# Mutating a nanobody against a MarR family regulator

The target was a MarR family transcriptional regulator from Rhodobacterales.

Target sequence: MNPAPDALGRLIFEVLRTAAALDERGAELVAPLGLTPARWQVLSTLEFLESPETVSGLARRLSLTRQSVQRVVNDLEAAGLVEMRDNPSDRRARLATPTTSGRKLAQDADALRRPWTVELAQGLNDEQLRIAVECLAKLRNRLDGARQMPPEGFQPFRDKLGET

Starting nanobody, numbered sequentially along the chain: QVQLQESGGGLVQPGGSLRLSCAASGLTSSRYDTSWYRQAPGKERELVATTYYDDGLTQYADSVKGRFTISRDNAKNTVSLQMNSLKPEDTAVYYCNLVKTSFFNYAEYWGQGTQVTVSS

Backbone model:
């Protein structure tokens, strides 16, 4: 009889299933706004940020390929939801920022999302959530090997290379 | 470019009071949670107090309840920690921390810290 999976293996299984379920339910949530999951993710991220961002910066933040992010940004620009601007710090890497319509659409999507995530949280307590977040953040940092430095505006305490 | 600047640290006698302040620049909104952490020599950094953006709830470490009060001023984009009845064990570097979250995103900001020393 094989031993049961270790506690980490059980956690990884739940994370993968939860992420897939959140993606599927999120797609259903924003479909009436004409958003795909990819457009929603990129547009809402641009609305979240304090300043315009490069496609490479977005890809790094979202753990997506630069090519897939570029395709979505191009789609959003063609839809009038995002605009590209010259980057005074690096002419080779233009900056994306949401348009007024893009911000409105991102805000409308977030207005749909908020009551849904409130319902998801029923039956959970704050301590369970804090422990789960702490655990998952530690795992993600080890997987990233501290090579995923925050964008400008973060104050990192130090670099750590993960041992995995 | 987000920057946090703490101020108000210093040397104070036991039983005294200090007010720490954290000024944030480079933020486009006040939609963030704010915390104070402290780190004493030879100890790990510990959470002292938090105030949450959405409902204004505050929470405190047991060791400071009733003595410390966290507050925020959205008009000035500042967060303060009023520290009363200070004890030698409150001696530490105090750090301001801001957290902004959304469905897809997380950002966390830290100040450089301000020294608080409680000694006779």
């Amino acid at each position: 009889m094989n031993p049961a999976p270790d506690a980490l293996g059980r956690l990884i299984f739940e994370v993968l299933r939860t992420a897939a379920a959140l993606d599927e339910r999120g797609a259903e949530l924003v479909a009436p706004l004409g958003l795909t999951p990819a457009r929603w993710q990129v547009l809402s991220t641009l609305e979240f940020l304090e300043s315009p961002e490069t496609v490479s910066g977005l890809a790094r933040r979202l753990s997506l390929t630069r090519q897939s992010v570029q395709r979505v940004v191009n789609d959003l620009e063609a839809a009038g939801l995002v605009e590209m601007r010259d980057n005074p710090s690096d002419r080779r890497a233009r900056l994306a920022t949401p348009t007024t319509s893009g911000r409105k659409l991102a805000q409308d999507a977030d207005a749909l999302r908020r009551p849904w995530t409130v319902e998801l949280a029923q039956g959970l307590n704050d301590e369970q959530l804090r422990i789960a977040v702490e655990c998952l953040a530690k795992l993600r940092n080890r997987l990233d090997g501290a090579r995923q430095m925050p964008p400008e505006g973060f104050q990192p305490f130090r670099d750590k290379l993960g041992e995995t | 470019q987000v920057q946090l600047q703490e101020s108000g640290g210093g040397l104070v006698q036991p039983g005294g009071s200090l007010r720490l302040s954290c000024a944030a620049s480079g933020l486009t909104s006040s939609r963030y949670d704010t915390s104070w952490y402290r780190q004493a020599p030879g100890k790990e950094r510990e959470l002292v107090a938090t105030t949450y953006y959405d409902d204004g709830l505050t929470q405190y470490a047991d060791s400071v309840k009733g003595r410390f009060t966290i507050s925020r001023d959205n008009a000035k984009n500042t967060v303060s920690l009023q520290m009363n009845s200070l004890k030698p064990e409150d001696t530490a570097v105090y750090y301001c921390n801001l957290v902004k979250t959304s469905f897809f995103n997380y950002a966390e900001y830290w100040g450089q810290g301000t020294q608080v020393t409680v000694s006779s």

All structures and binding changes described here were predicted by computer, not measured at the bench.

## 1. Positions 27 and 103

The first variant combined L to Y at position 27, in CDR1, with F to D at position 103, in CDR3. It was predicted to bind far more weakly than the starting design, which remained the template, the best design so far.

The model could not place this variant reliably. L27 had only grazed target E50, whereas F103 had packed against target W40, R113, W116 and T117. Putting a small, charged carboxylate in that largely nonpolar site was the likelier culprit, although the mutations were not separated.

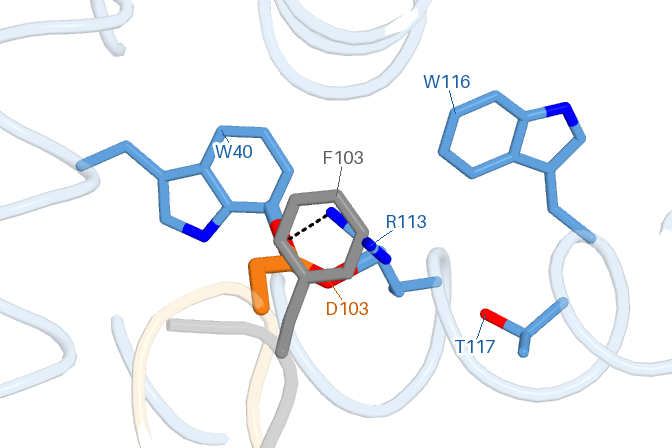
F to D at position 103 near target W40, R113, W116 and T117, with the old side chain gray, the new one orange and target residues blue. These views use one predicted model apiece and draw its polar contacts as dashes; the text follows the consensus of the predictions, so the two can differ.

## 2. Position 54

With D to F at position 54, in CDR2, predicted binding improved, and this variant became the template.

The aspartate had made no consistent contact with the target. The phenylalanine packed against target R114, and the binder settled into a shifted pose. An aromatic face can lie along an arginine's aliphatic stem or guanidinium group, which plausibly explained the gain.

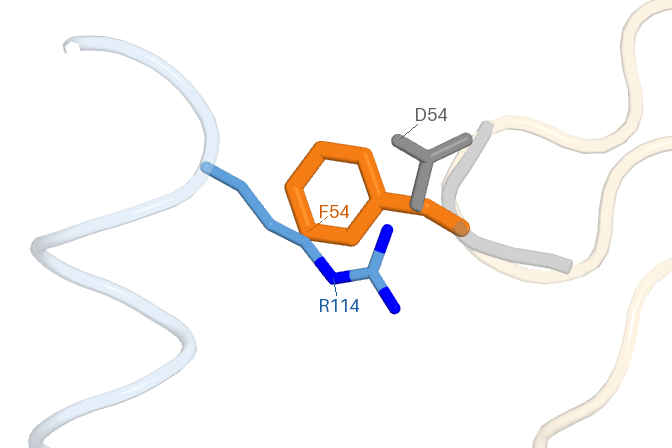
D to F at position 54 near target R114, with the old binder superposed on the new pose.

## 3. Position 102

As a result of S to N at position 102, in CDR3, predicted affinity rose, and N102 was carried forward alongside F54.

The serine had only brushed target F48 and R113. The asparagine made a hydrogen bond to the backbone of target S44, so its longer amide side chain apparently reached a partner that the hydroxyl could not.

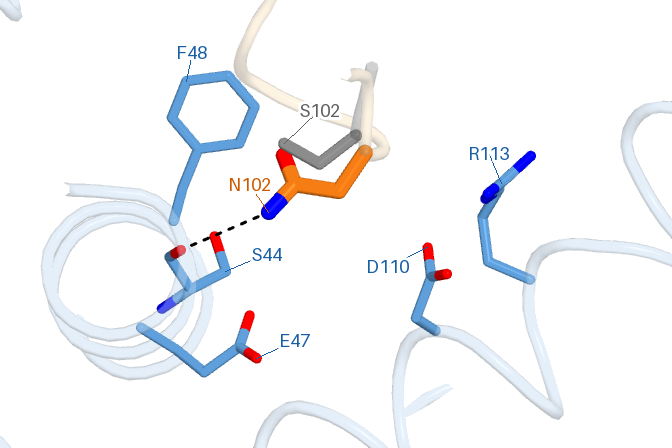
S to N at position 102 with target S44, E47, F48, D110 and R113.

## 4. Position 104

For F to L at position 104, in CDR3, the model expected binding to fall sharply. The template kept its phenylalanine.

Leucine packed against the same target residues, W40 and Q41, but next door the template's hydrogen bond from binder N105 to target R61 disappeared. A branched side chain probably covered this helical surface less well than a flat ring, and may have given the loop less support.

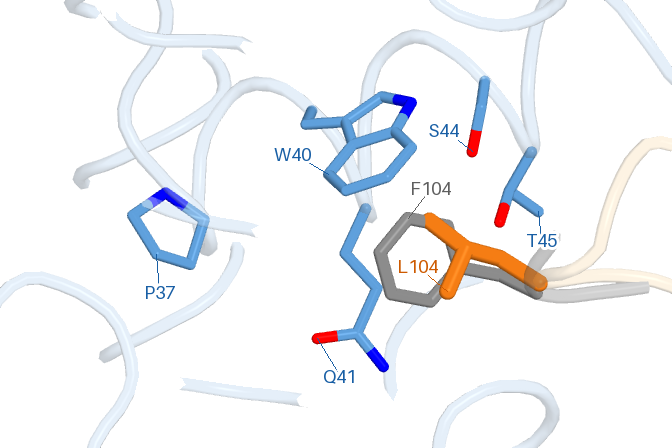
F to L at position 104 with target P37, W40, Q41, S44 and T45.

## 5. Positions 31 and 54

This variant paired R to Y at position 31, in CDR1, with F to Y at position 54. It was predicted to bind about as strongly as the template and was not adopted.

R31 had formed a salt bridge with target D110 while sitting near the like charge of target R114. In a shifted pose, Y31 packed against and hydrogen-bonded to target Q107. Y54 still lay against R114 and added a hydrogen bond to D110. The new bonds and the relief of repulsion may simply have offset the lost salt bridge.

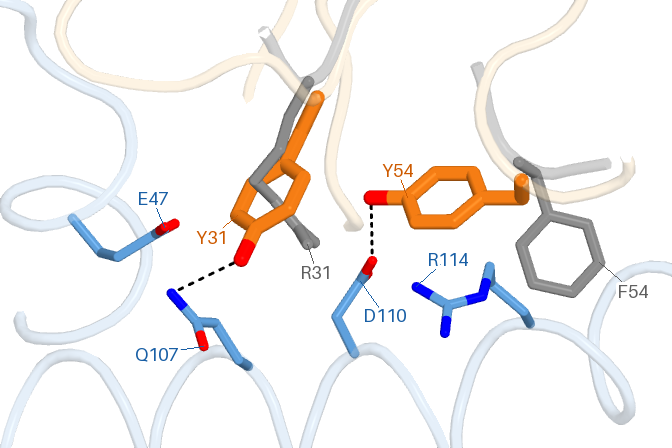
R to Y at position 31 and F to Y at position 54, with target E47, Q107, D110 and R114.

## 6. Positions 104 and 105

With F to W at position 104 and N to L at position 105, predicted binding weakened, so the template stood.

The tryptophan kept the packing against target W40 and Q41. The leucine rested on target T45 and F48 as the asparagine had, but could not make its hydrogen bonds to T45 and R61. The pose also moved, and binder T28 no longer packed against target E50. The missing hydrogen bonds were a plausible cause, though this pair alone could not assign the loss.

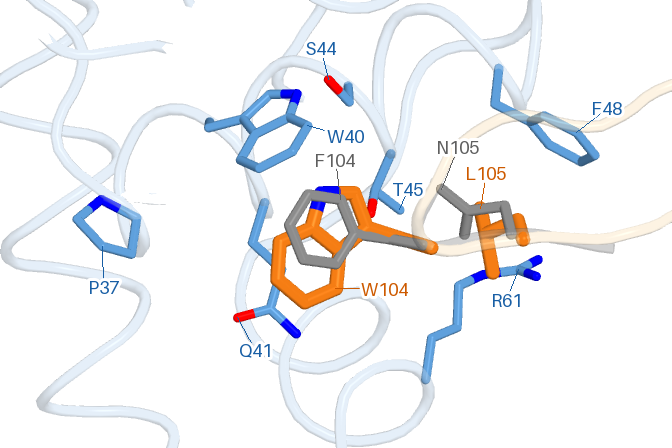
F to W at position 104 and N to L at position 105, with target P37, W40, Q41, S44, T45, F48 and R61.

## 7. Position 104

As a result of F to Q at position 104, predicted affinity dropped, and the mutation was discarded.

Like the phenylalanine, glutamine packed against target W40 and Q41, and it added hydrogen bonds to the Q41 backbone and to target S44. Such bonds come at the cost of stripping water from the amide, and here they apparently did not make up for the ring.

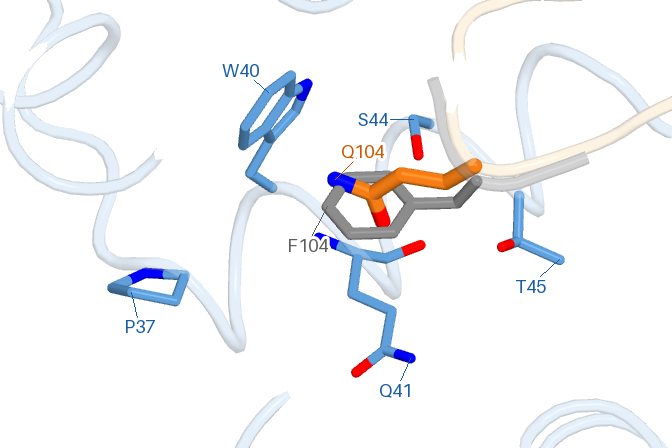
F to Q at position 104 with target P37, W40, Q41, S44 and T45.

## 8. Positions 54 and 103

For F to Y at position 54 together with F to L at position 103, the model expected binding to fall. Neither was kept.

Y54 packed against target R114, as F54 had. In the template, F103 spanned target L22, W40, R113, W116 and T117, but leucine retained only W40 and R113. That reduced footprint suggested an underfilled site, although a cost from the tyrosine could not be excluded.

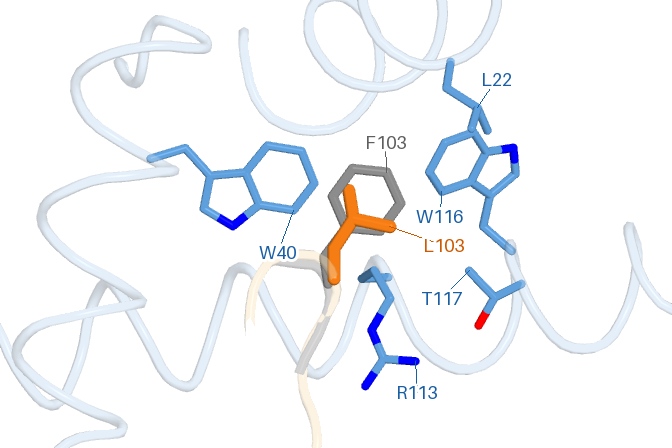
F to L at position 103 with target L22, W40, R113, W116 and T117.

## 9. Positions 54 and 106

Here F to W at position 54 was evaluated with Y to M at position 106, in CDR3. The variant was predicted to bind more weakly than the template and was set aside.

The tryptophan still packed against target R114, and the methionine, like the tyrosine, only skimmed target F48 and R61. The contacts did not explain the decline or show which mutation caused it.

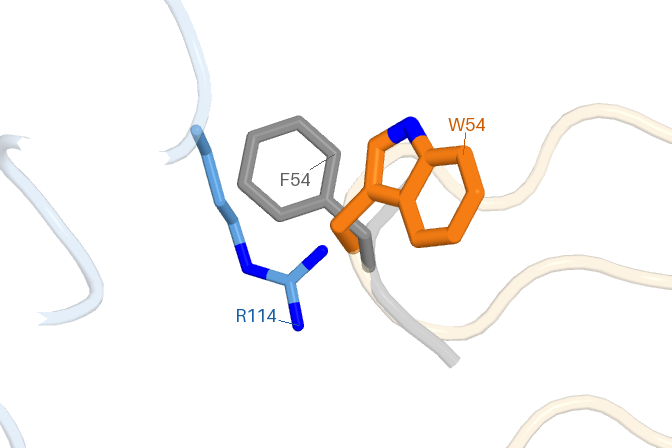
F to W at position 54 beside target R114.

## 10. Position 105

With N to F at position 105, predicted binding weakened, and the asparagine stayed.

The ring kept the packing against target T45 and F48 and extended it to L49, but gave up the hydrogen bonds to T45 and R61. Elsewhere, binder R31 and N102 gained packing against target F48, as did K100 against target E50, while binder A107 lost its contact with F48. Taken with the leucine in variant 6, this suggested that polar bonds mattered more here than extra nonpolar contact.

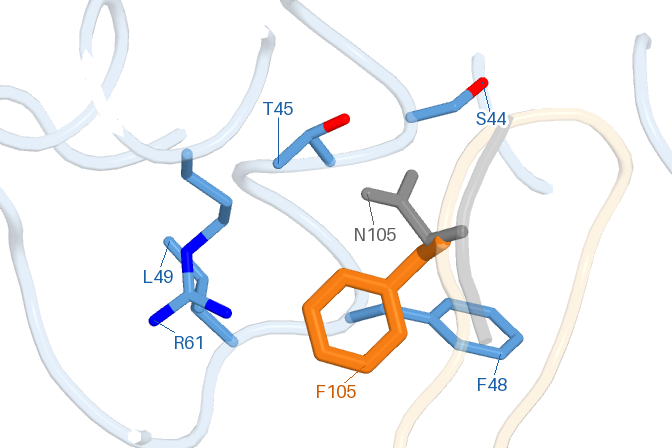
N to F at position 105 with target S44, T45, F48, L49 and R61.

## 11. Positions 102 and 106

As a result of N to Y at position 102 and Y to L at position 106, predicted affinity fell steeply. The template was unchanged.

No trustworthy pose emerged, so there were no new contacts to inspect. The mutations removed the amide that had bonded to the backbone of target S44 and the ring that had lightly touched target F48 and R61. A tyrosine at 102 may have been too bulky, but the change at 106 could also have disturbed the loop.

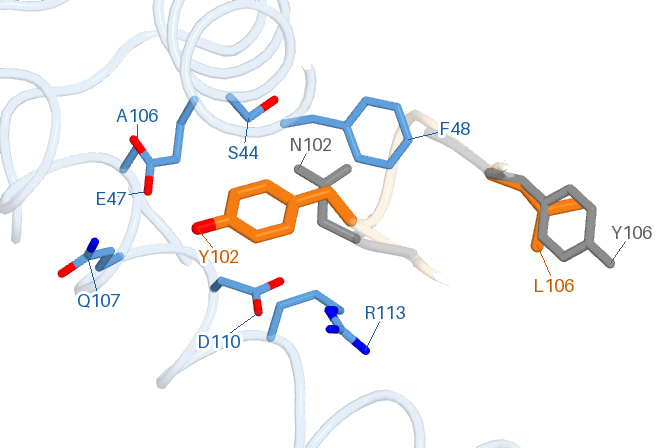
N to Y at position 102 and Y to L at position 106, with target S44, E47, F48, A106, Q107, D110 and R113.

## 12. Positions 52 and 57

For Y to G at position 52 and L to S at position 57, both in CDR2, the model expected binding to rise. Both entered the template.

Neither position contacted the target consistently, before or after, so the contacts offered no explanation. Smaller residues flanking F54 might have let the loop sit more comfortably, but that was conjecture, and neither mutation was tested alone.

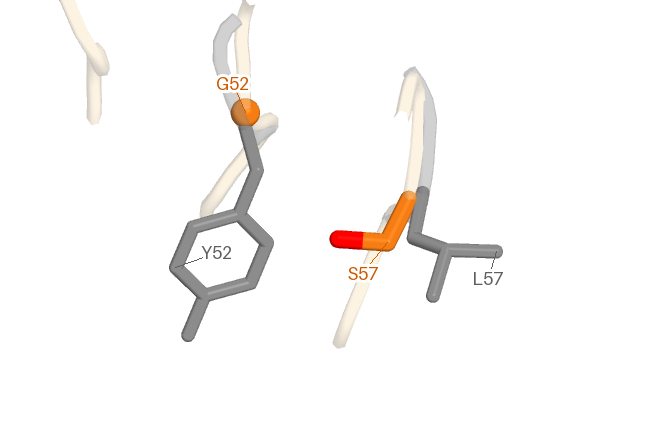
Y to G at position 52 and L to S at position 57, with the old binder superposed on the new pose and no target residue near enough to draw.

## 13. Positions 28 and 107

This variant combined T to A at position 28, in CDR1, with A to V at position 107, in CDR3. It was predicted to bind more weakly than the template and was not retained.

T28 had held target E50 through packing and through both backbone and side-chain hydrogen bonds. In a shifted pose, the alanine kept only the packing. V107 lay against target F48, as A107 had. The lost bonds were the more obvious cost, though the valine's bulk may have contributed.

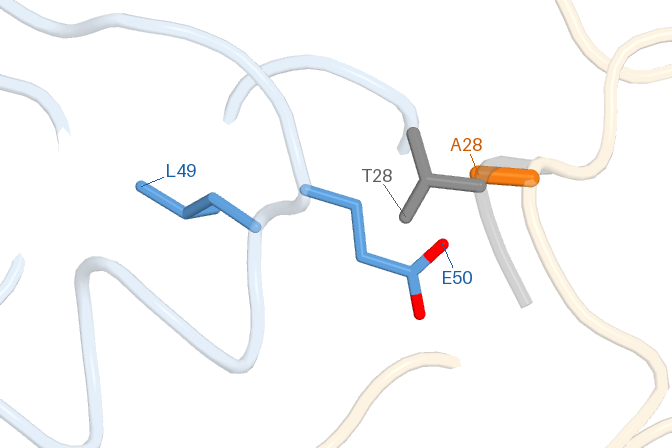
T to A at position 28 with target L49 and E50.

## 14. Position 104

With F to W at position 104 alone, predicted binding held steady, and the template kept F104.

The indole packed against target W40 and Q41 just as the phenyl ring had, suggesting that either aromatic could serve. This also pointed to the leucine at 105 as the liability in variant 6, although the template had since changed in CDR2.

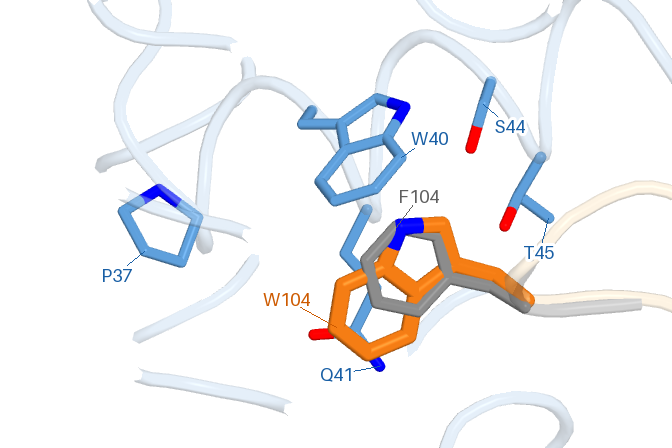
F to W at position 104 with target P37, W40, Q41, S44 and T45.

## 15. Position 104

As a result of F to V at position 104, predicted affinity declined, and the variant was dropped.

The short valine still touched target Q41 but no longer packed against W40. The pose shifted, giving binder R31 a salt bridge with target E47 and bringing binder N102 against target F48. These gains apparently did not replace the aromatic packing.

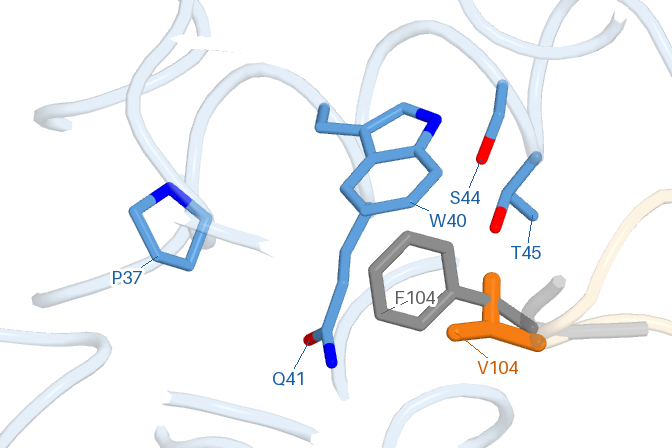
F to V at position 104 with target P37, W40, Q41, S44 and T45.

## The final design

Variant 12 was the best overall and was predicted, with a confidently modelled interface, to bind far more strongly than the starting nanobody. It carried Y to G at position 52, D to F at position 54, L to S at position 57 and S to N at position 102.

Final sequence: QVQLQESGGGLVQPGGSLRLSCAASGLTSSRYDTSWYRQAPGKERELVATTGYFDGSTQYADSVKGRFTISRDNAKNTVSLQMNSLKPEDTAVYYCNLVKTNFFNYAEYWGQGTQVTVSS

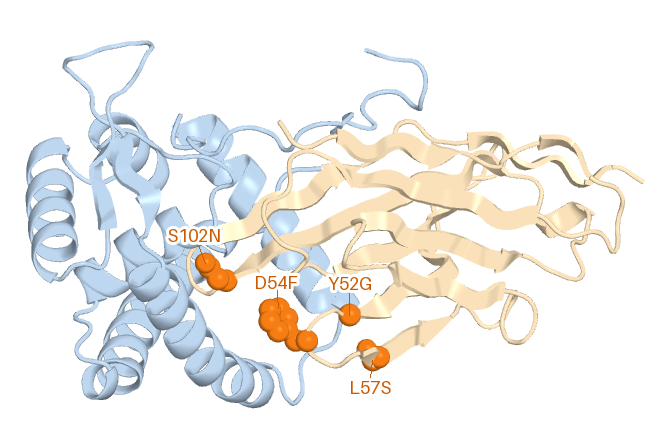
The final complex, with the target pale blue, the binder pale orange and side chains that differ from the start shown as orange spheres.

## What the predictions favored

CDR3 carried most of the modelled interface, and the predictions favored aromatic rings at its center. F103 filled the site formed by target L22, W40, R113, W116 and T117. Position 104 needed a ring against target W40 and Q41, with phenylalanine and tryptophan about equal.

On either side, the model favored asparagine: N102 bonded to the backbone of target S44, and N105 to target T45 and R61. Binder T28 and K100 held target E50 through hydrogen bonds and a salt bridge, respectively, while K100 and A107 packed against target F48, although K100 was never varied. In CDR2, the predictions preferred phenylalanine to aspartate at 54, against target R114, and favored G52 with S57 as a pair.

The clearest things to avoid were leucine, valine or glutamine at 104 and a nonpolar replacement for N105. Shrinking or charging 103, enlarging 102, removing the hydroxyl at 28 and replacing Y106 also accompanied weaker predicted binding, but only in double mutants. Added contacts did not by themselves improve the prediction when they came at the expense of a well-placed ring or hydrogen bond.